The starting design is a 64-residue, largely helical minibinder set against a RimI-like ribosomal protein S18 acetylase from Bacteroidota.

Target sequence: MINIRKADIDDVITISKLGRITFSDTFESFFNDKNDLLDYLEDIFSEKRIHDSILKAESIYWIAFYDSIPVGYAKVKLDFTSQLIIPPNTCYLDKIYVVKKFISKGIGKELHKILMQEIIALKYQRIWLSVLKENQNAINFYHKKGYQIISQYSQNIGSQKFDFFVMALNLDEKAT

Starting design: EKIIEVDEELLQEAVDKLTDEQKEGLKEKLQDRENETMMERMVVIIAFFEENGLTKLLKGVVRR

In silico complex, binder last:
């Protein structure tokens, strides 16, 4: 049974662990040097980092349970735009991850559905994200939801350069 | 579909042209550790220029 709710500071430890597990599940094979991965996990998913993040008013986290077991989470940042790049009324899908053993159970689809309902209720008209170009499963997931590639960039993580697409989904149905 | 690219070197050159006061204001915006990726940080920088009426310094930074 899938149960999804907004997270709060009582979920910090659980989300820190989910973040480390799910990032490793997804990205371990893309790192040439596993120490680069381990350093990134400690930096990005530390309990302190998650604690500070979950308390920000412009950040929303969700936590997903399967039969009461925490198996996934998502994060959206509100009002993350720039007129030259990202249209106004846009939020950023920062994280959406599910533990590997549970990926085929529709949890990612339900997380995305719930977060989309929230941003629509808040009157946002667009959502964007970054995705590793080599992560074909994620790119396919977003394409099926109607996201389109709008930009790209590269970034070093540790000693290694990674290439990303920026994808966006426009909820404004007035464009024809 | 339109691909938008940010020229990172030209963006840094624009930042280098800011006054000391403007640089201090930008550093305050970038202290937020929520902006984990390079793309997020570039958006914050470009928004800073927009908010302060400095977009003419961004000529050539964003390409289509």

The binder's third helix lies across the target's Phe80, Leu84, Ile85, Trp128 and Tyr153. Its N-terminal segment pairs backbone to backbone with target Ile150, and a polar stretch, binder Asp32 to Glu36, meets several target lysines. All structures and outcomes here come from computation, not from measurement.

## Trial 1

Does phenylalanine in place of the binder's Ile4 improve binding, or is it a liability?

Prediction: It improves binding greatly. Both residues hydrogen-bond through their backbone to target Ile150 and Ser151, but the ring also rests against those residues and Ile85. Bridging the target's strand and loop probably outweighs the contact that binder Val6 loses with Ile85. This variant becomes the current lead.

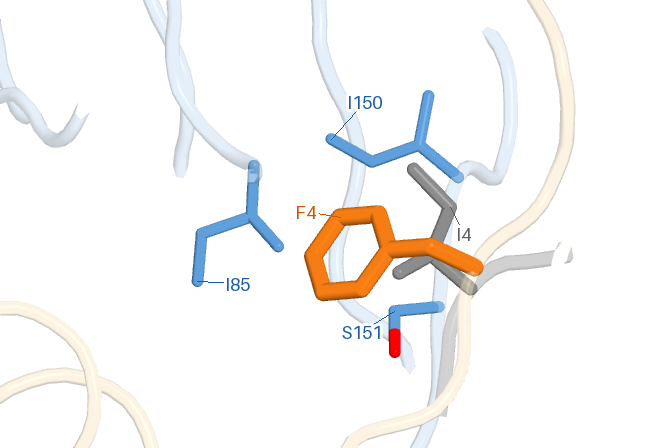
Phenylalanine (orange) in place of binder Ile4 (gray), with target Ile85, Ile150 and Ser151 in blue. Each close-up shows one of several predicted models, with close polar atoms joined by dashes; the description keeps to bonds found in a majority of the models.

## Trial 2

Is binding up, down or flat with leucine in place of the binder's Glu36?

Prediction: Down. Glutamate touches target Ile44, forms a salt bridge with Lys95 and makes a backbone hydrogen bond to Gln155. Leucine trades these for contact with Phe80, and binder Asn35 loses its hydrogen bond to target Lys77. The polar links seem worth more than relief from the like charge of target Asp94. Glu36 stays.

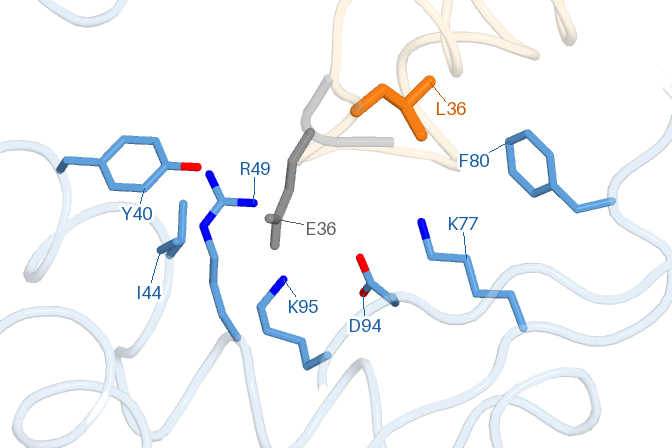
Leucine in place of binder Glu36, near target Ile44, Phe80, Asp94 and Lys95.

## Trial 3

Gain, loss or no change from methionine in place of the binder's Ile3?

Prediction: Gain. Isoleucine lies against target Ile150, while the longer, flexible methionine reaches Ile149 as well. Binder Ala47 also settles against target Ser82. Fuller coverage of the target strand may contribute, and Met3 joins Phe4 in the current lead.

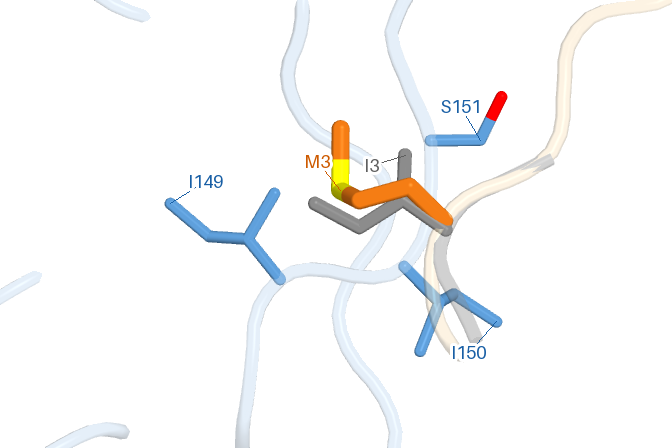
Methionine in place of binder Ile3, beside target Ile149, Ile150 and Ser151.

## Trial 4

Asparagine in place of the binder's Arg33 would impair recognition of the target. True?

Prediction: Not true; recognition stays about steady. In the current lead, this second-helix arginine hydrogen-bonds with target Lys77 and Leu78 and leans on Phe80. Asparagine sits against target Arg49 instead. The contacts do not explain why the exchange costs so little. Arg33 is retained.

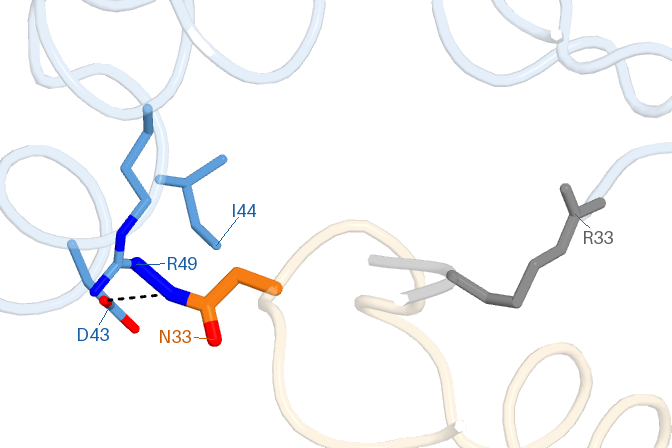
Asparagine in place of binder Arg33, with the earlier binder overlaid on the new pose, near target Asp43, Ile44 and Arg49.

## Trial 5

How, does phenylalanine in place of the binder's Met3 change binding?

Prediction: It leaves binding much as is. The ring keeps target Ile149 and Ile150 and extends to Ser151 and Gln152, with which binder Glu5 now hydrogen-bonds. Binder Ala47 and Val62, however, lose touch with target Ser82 and Leu84 respectively, so added contact need not mean a net benefit. Met3 stays.

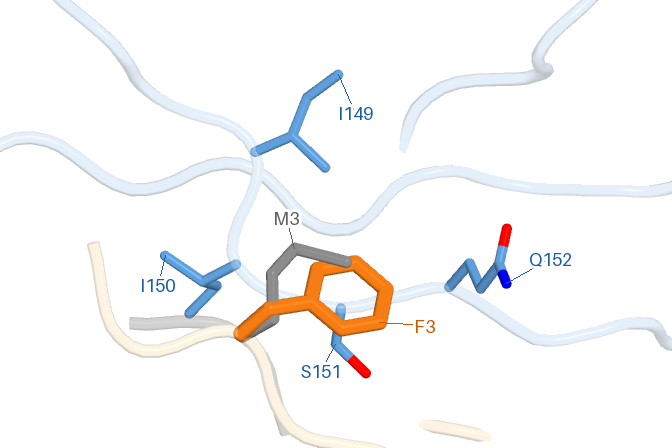
Phenylalanine in place of binder Met3, along target Ile149 to Gln152.

## Trial 6

Does phenylalanine in place of the binder's Met39 help binding, or is it a liability?

Prediction: It's a liability. From the third helix, methionine nestles among target Trp128, Tyr153 and Val166. Phenylalanine adds Phe80 and Ile86, but binder Glu40 loses its hydrogen bond to target Tyr92, and binder Val43 parts from target Thr81 and Ile85. The rigid ring seems to unsettle its neighbours, and the current lead keeps Met39.

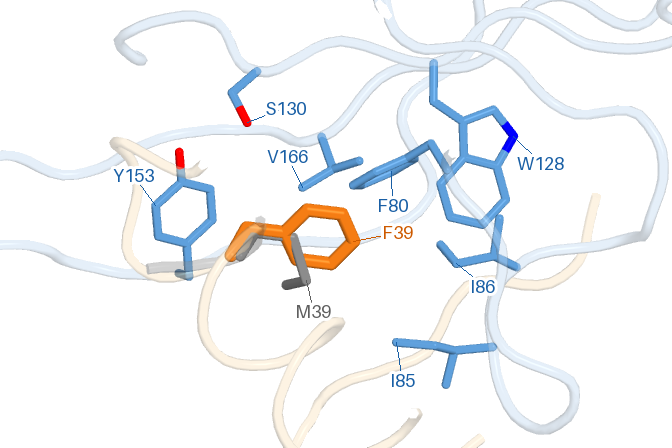
Phenylalanine in place of binder Met39, among target Phe80, Ile86, Trp128, Tyr153 and Val166.

## Trial 7

Up, down or flat: binding with lysine in place of the binder's Glu51?

Prediction: Down. Neither side chain makes lasting contact with the target, so there is no direct explanation. The charge reversal may shift the third helix, since binder Val43 loses contact with target Thr81, and binder Ile46 with target Ser82 and Ile85. The mutation is dropped.

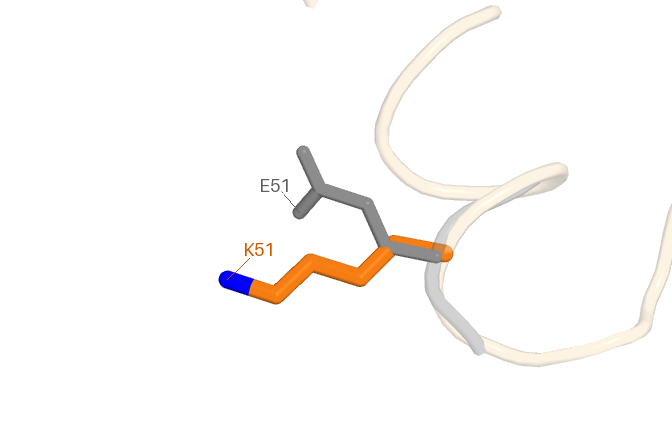
Lysine in place of binder Glu51, with no target residue near enough to draw.

## Trial 8

Gain, loss or no change from aspartate in place of the binder's Glu5?

Prediction: Loss. Either acid only grazes target Ser151 and Gln152 from the N-terminal segment, leaving the cause unclear. Farther away, binder Val43 and Ile46 shed the same contacts as in the previous trial, which suggests an indirect effect. Glu5 remains.

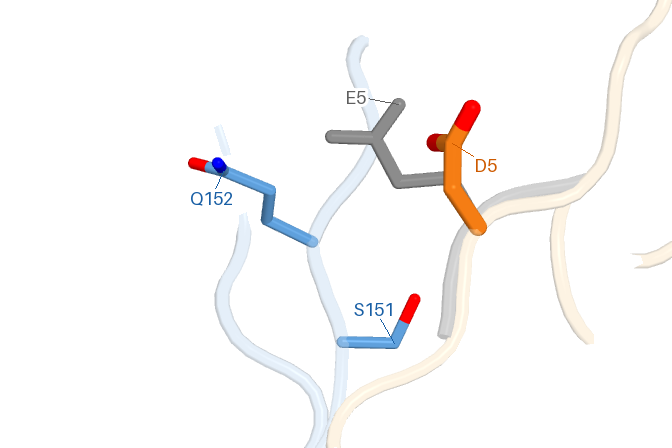
Aspartate in place of binder Glu5, near target Ser151 and Gln152.

## Trial 9

Isoleucine in place of the binder's Phe4 would impair recognition of the target. True?

Prediction: True, recognition would be severely impaired. Isoleucine preserves the backbone hydrogen bonds and touches target Ile85, but gives up the ring's packing against Ile86, Ile150 and Ser151. This reversal of the first trial supports the idea that side-chain packing adds much to the backbone pairing. Phe4 stays.

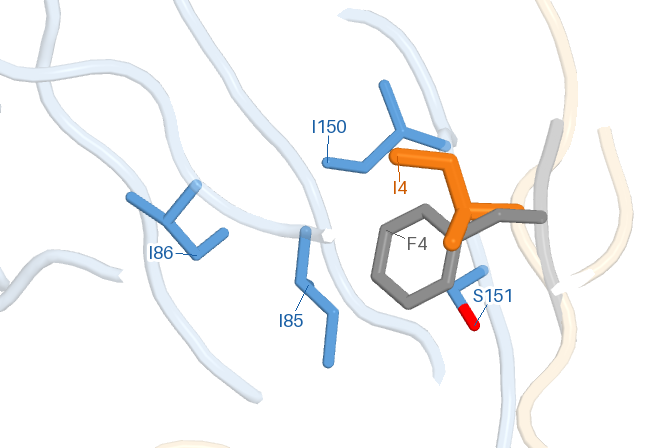
Isoleucine in place of binder Phe4, with target Ile85, Ile86, Ile150 and Ser151.

## Trial 10

Briefly, how does isoleucine in place of the binder's Val62 change binding?

Prediction: It leaves binding about the same. From the binder's C-terminal tail, both residues rest on target Leu84 and Ile85. Valine apparently covers this hydrophobic patch well enough, and the current lead keeps it.

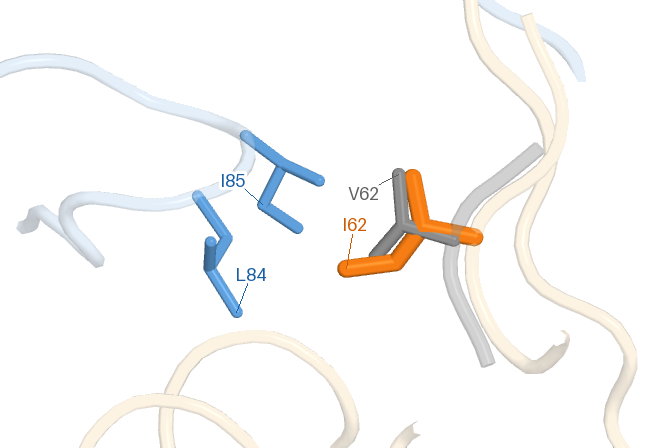
Isoleucine in place of binder Val62, beside target Leu84 and Ile85.

## Trial 11

Does leucine in place of the binder's Met39 improve binding, or is it a liability?

Prediction: It's a liability. Leucine meets the same target residues, Trp128, Tyr153 and Val166. Yet, as with phenylalanine here, binder Glu40 loses its hydrogen bond to target Tyr92 and binder Val43 leaves target Ile85. Unbranched, pliable methionine may seat the helix better than either replacement, and it is retained.

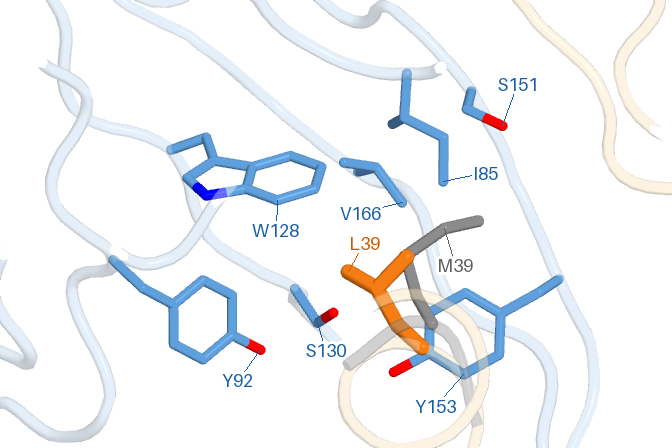
Leucine in place of binder Met39, among target Ile85, Tyr92, Trp128, Tyr153 and Val166.

## Trial 12

Is binding up, down or flat with alanine in place of the binder's Asn35?

Prediction: Up. In the current lead this loop asparagine only brushes target Phe80, and alanine scarcely reaches Lys77. Next door, binder Glu36 gains a salt bridge with target Arg49 while losing its backbone hydrogen bond to Gln155. The smaller residue may let the loop settle into a better charge pairing. Ala35 joins Met3 and Phe4 in the current lead.

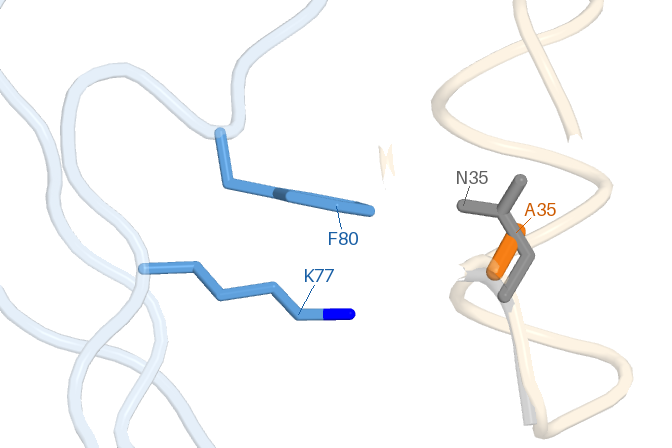
Alanine in place of binder Asn35, near target Lys77 and Phe80.

## Trial 13

Gain, loss or no change from tryptophan in place of the binder's Glu40?

Prediction: Loss, and a large one. This third-helix glutamate forms a salt bridge with target Lys77, hydrogen-bonds to Tyr92 and lies against Phe80. Tryptophan touches Lys77 and Phe80 but makes neither polar link. The site appears to suit a carboxylate despite nearby target Asp94, though the ring's bulk may also hurt. Glu40 stays.

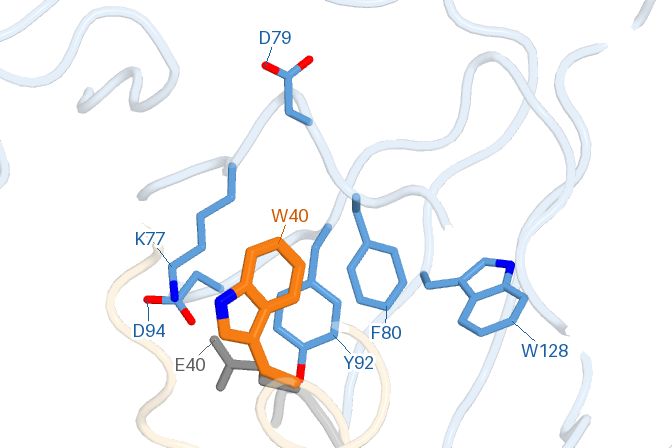
Tryptophan in place of binder Glu40, with target Lys77, Phe80, Tyr92 and Asp94.

## Trial 14

Methionine in place of the binder's Ala47 would impair recognition of the target. True?

Prediction: True, recognition would be impaired. Alanine sits against target Ser82, and methionine spreads onto Phe80 and Thr81 too. These added contacts do not account for the decline; perhaps a long side chain is awkward to fit where the third helix meets the target loop. Ala47 is kept.

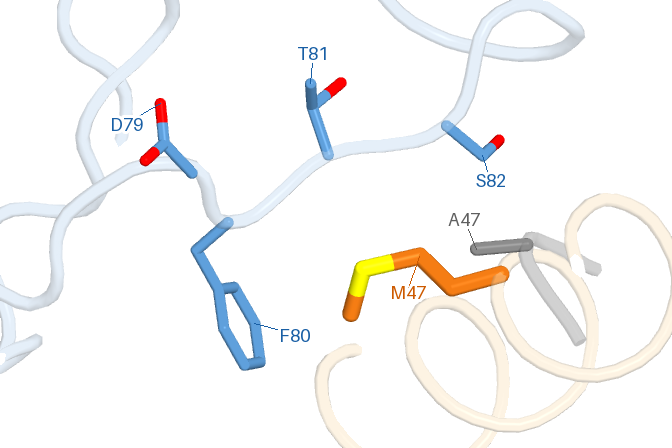
Methionine in place of binder Ala47, along target Asp79 to Ser82.

## Trial 15

With Ala35 now in the binder, how does phenylalanine in place of its Met3 change binding?

Prediction: It leaves binding essentially as is. Methionine already spans target Ile149 to Ser151. The ring adds Gln152, which again gains a hydrogen bond from binder Glu5, but reaching that far along the strand seems to be worth little. Met3 remains.

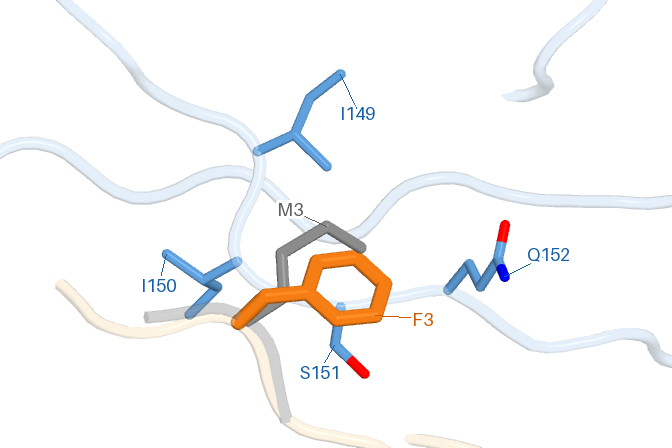
Phenylalanine in place of binder Met3, beside target Ile149, Ile150, Ser151 and Gln152.

## Trial 16

Does tyrosine in place of the binder's Val43 improve binding, or is it a liability?

Prediction: It's a serious liability. Valine, midway along the third helix, fits among target Phe80, Thr81, Ile85 and Trp128. Tyrosine retains only Trp128, and binder Phe4, Glu40 and Ile46 also give up interactions. The ring is probably too large for the space and pries the surfaces apart. Val43 stays.

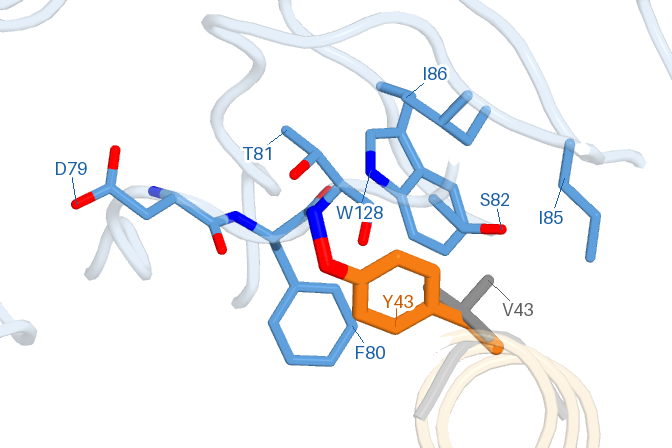
Tyrosine in place of binder Val43, among target Phe80, Thr81, Ile85 and Trp128.

## Trial 17

Up, down or flat: binding with tryptophan in place of the binder's Met3?

Prediction: Flat. Like phenylalanine, tryptophan keeps methionine's contacts with target Ile149, Ile150 and Ser151 and adds Gln152. Size beyond methionine appears to be tolerated here without being rewarded, and the current lead is unchanged.

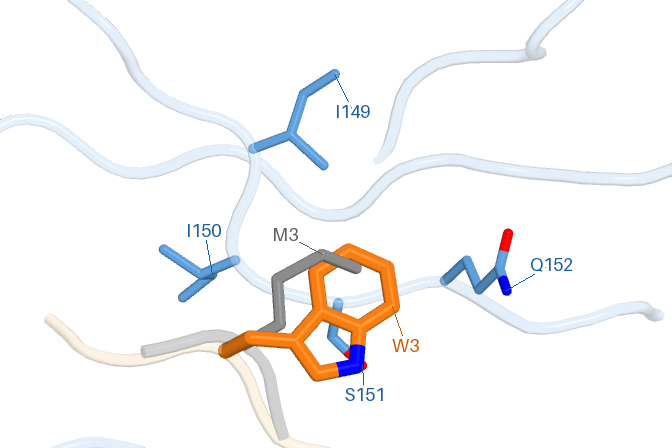
Tryptophan in place of binder Met3, along target Ile149 to Gln152.

## Trial 18

Gain, loss or no change from glutamate in place of the binder's Asp32?

Prediction: No real change. From the second helix, both acids make a backbone hydrogen bond to target Lys56 and lie near the like-charged Glu58. Only aspartate forms a salt bridge with Lys56, which suggests that this pairing contributes little. Asp32 is retained.

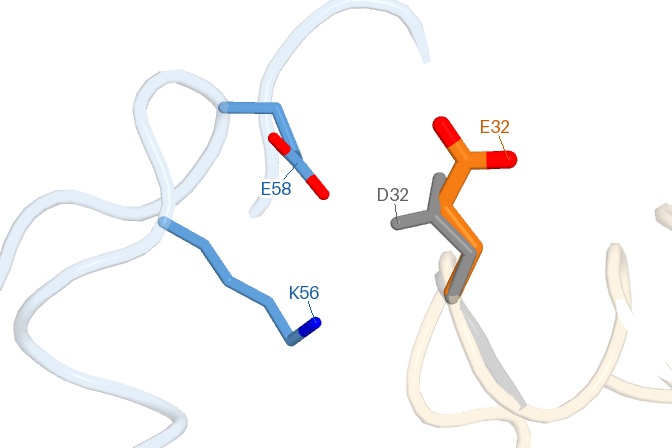
Glutamate in place of binder Asp32, near target Lys56 and Glu58.

## The resulting design

The best variant overall comes from trial 12 and carries Met3, Phe4 and Ala35. It is predicted to bind far better than the starting design, and its interface is modelled with confidence.

Final sequence: EKMFEVDEELLQEAVDKLTDEQKEGLKEKLQDREAETMMERMVVIIAFFEENGLTKLLKGVVRR

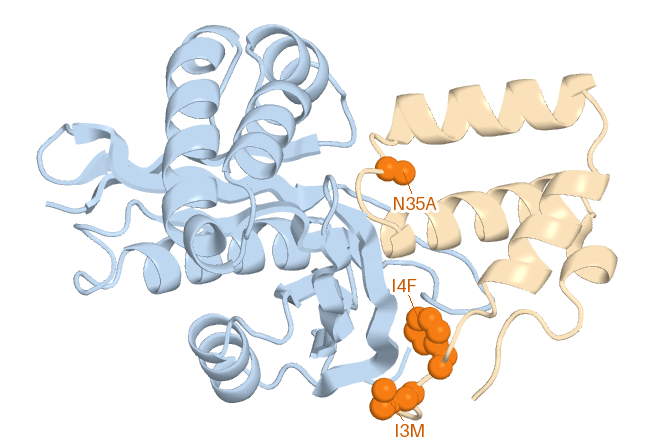
The whole final complex, with the target in pale blue, the binder in pale orange and the side chains that differ from the start as orange spheres.

## What does this target want from a binder?

At the binder's N-terminus, the predictions favor backbone pairing with target Ile150 and a phenylalanine at position 4 that links this strand to target Ile85 and Ile86. Binder position 3 does better with methionine than isoleucine, and aromatic residues serve about as well as methionine.

Along the binder's third helix, they favor flexible methionine at 39 against target Trp128, Tyr153 and Val166, and glutamate at 40 for target Lys77 and Tyr92. Compact side chains, valine at 43 and alanine at 47, suit the target loop from Phe80 to Ile85. In the binder's preceding loop, alanine is preferred to asparagine at 35, beside a glutamate at 36 that pairs with target Arg49 and Lys95.

The predictions argue most strongly against isoleucine at binder position 4, tryptophan at 40 and tyrosine at 43. They also disfavor leucine at 36, leucine or phenylalanine at 39, and methionine at 47. The mutations tried at binder positions 32, 33 and 62 make little difference, whereas aspartate at 5 and lysine at 51 are expected to weaken binding despite having little or no contact with the target.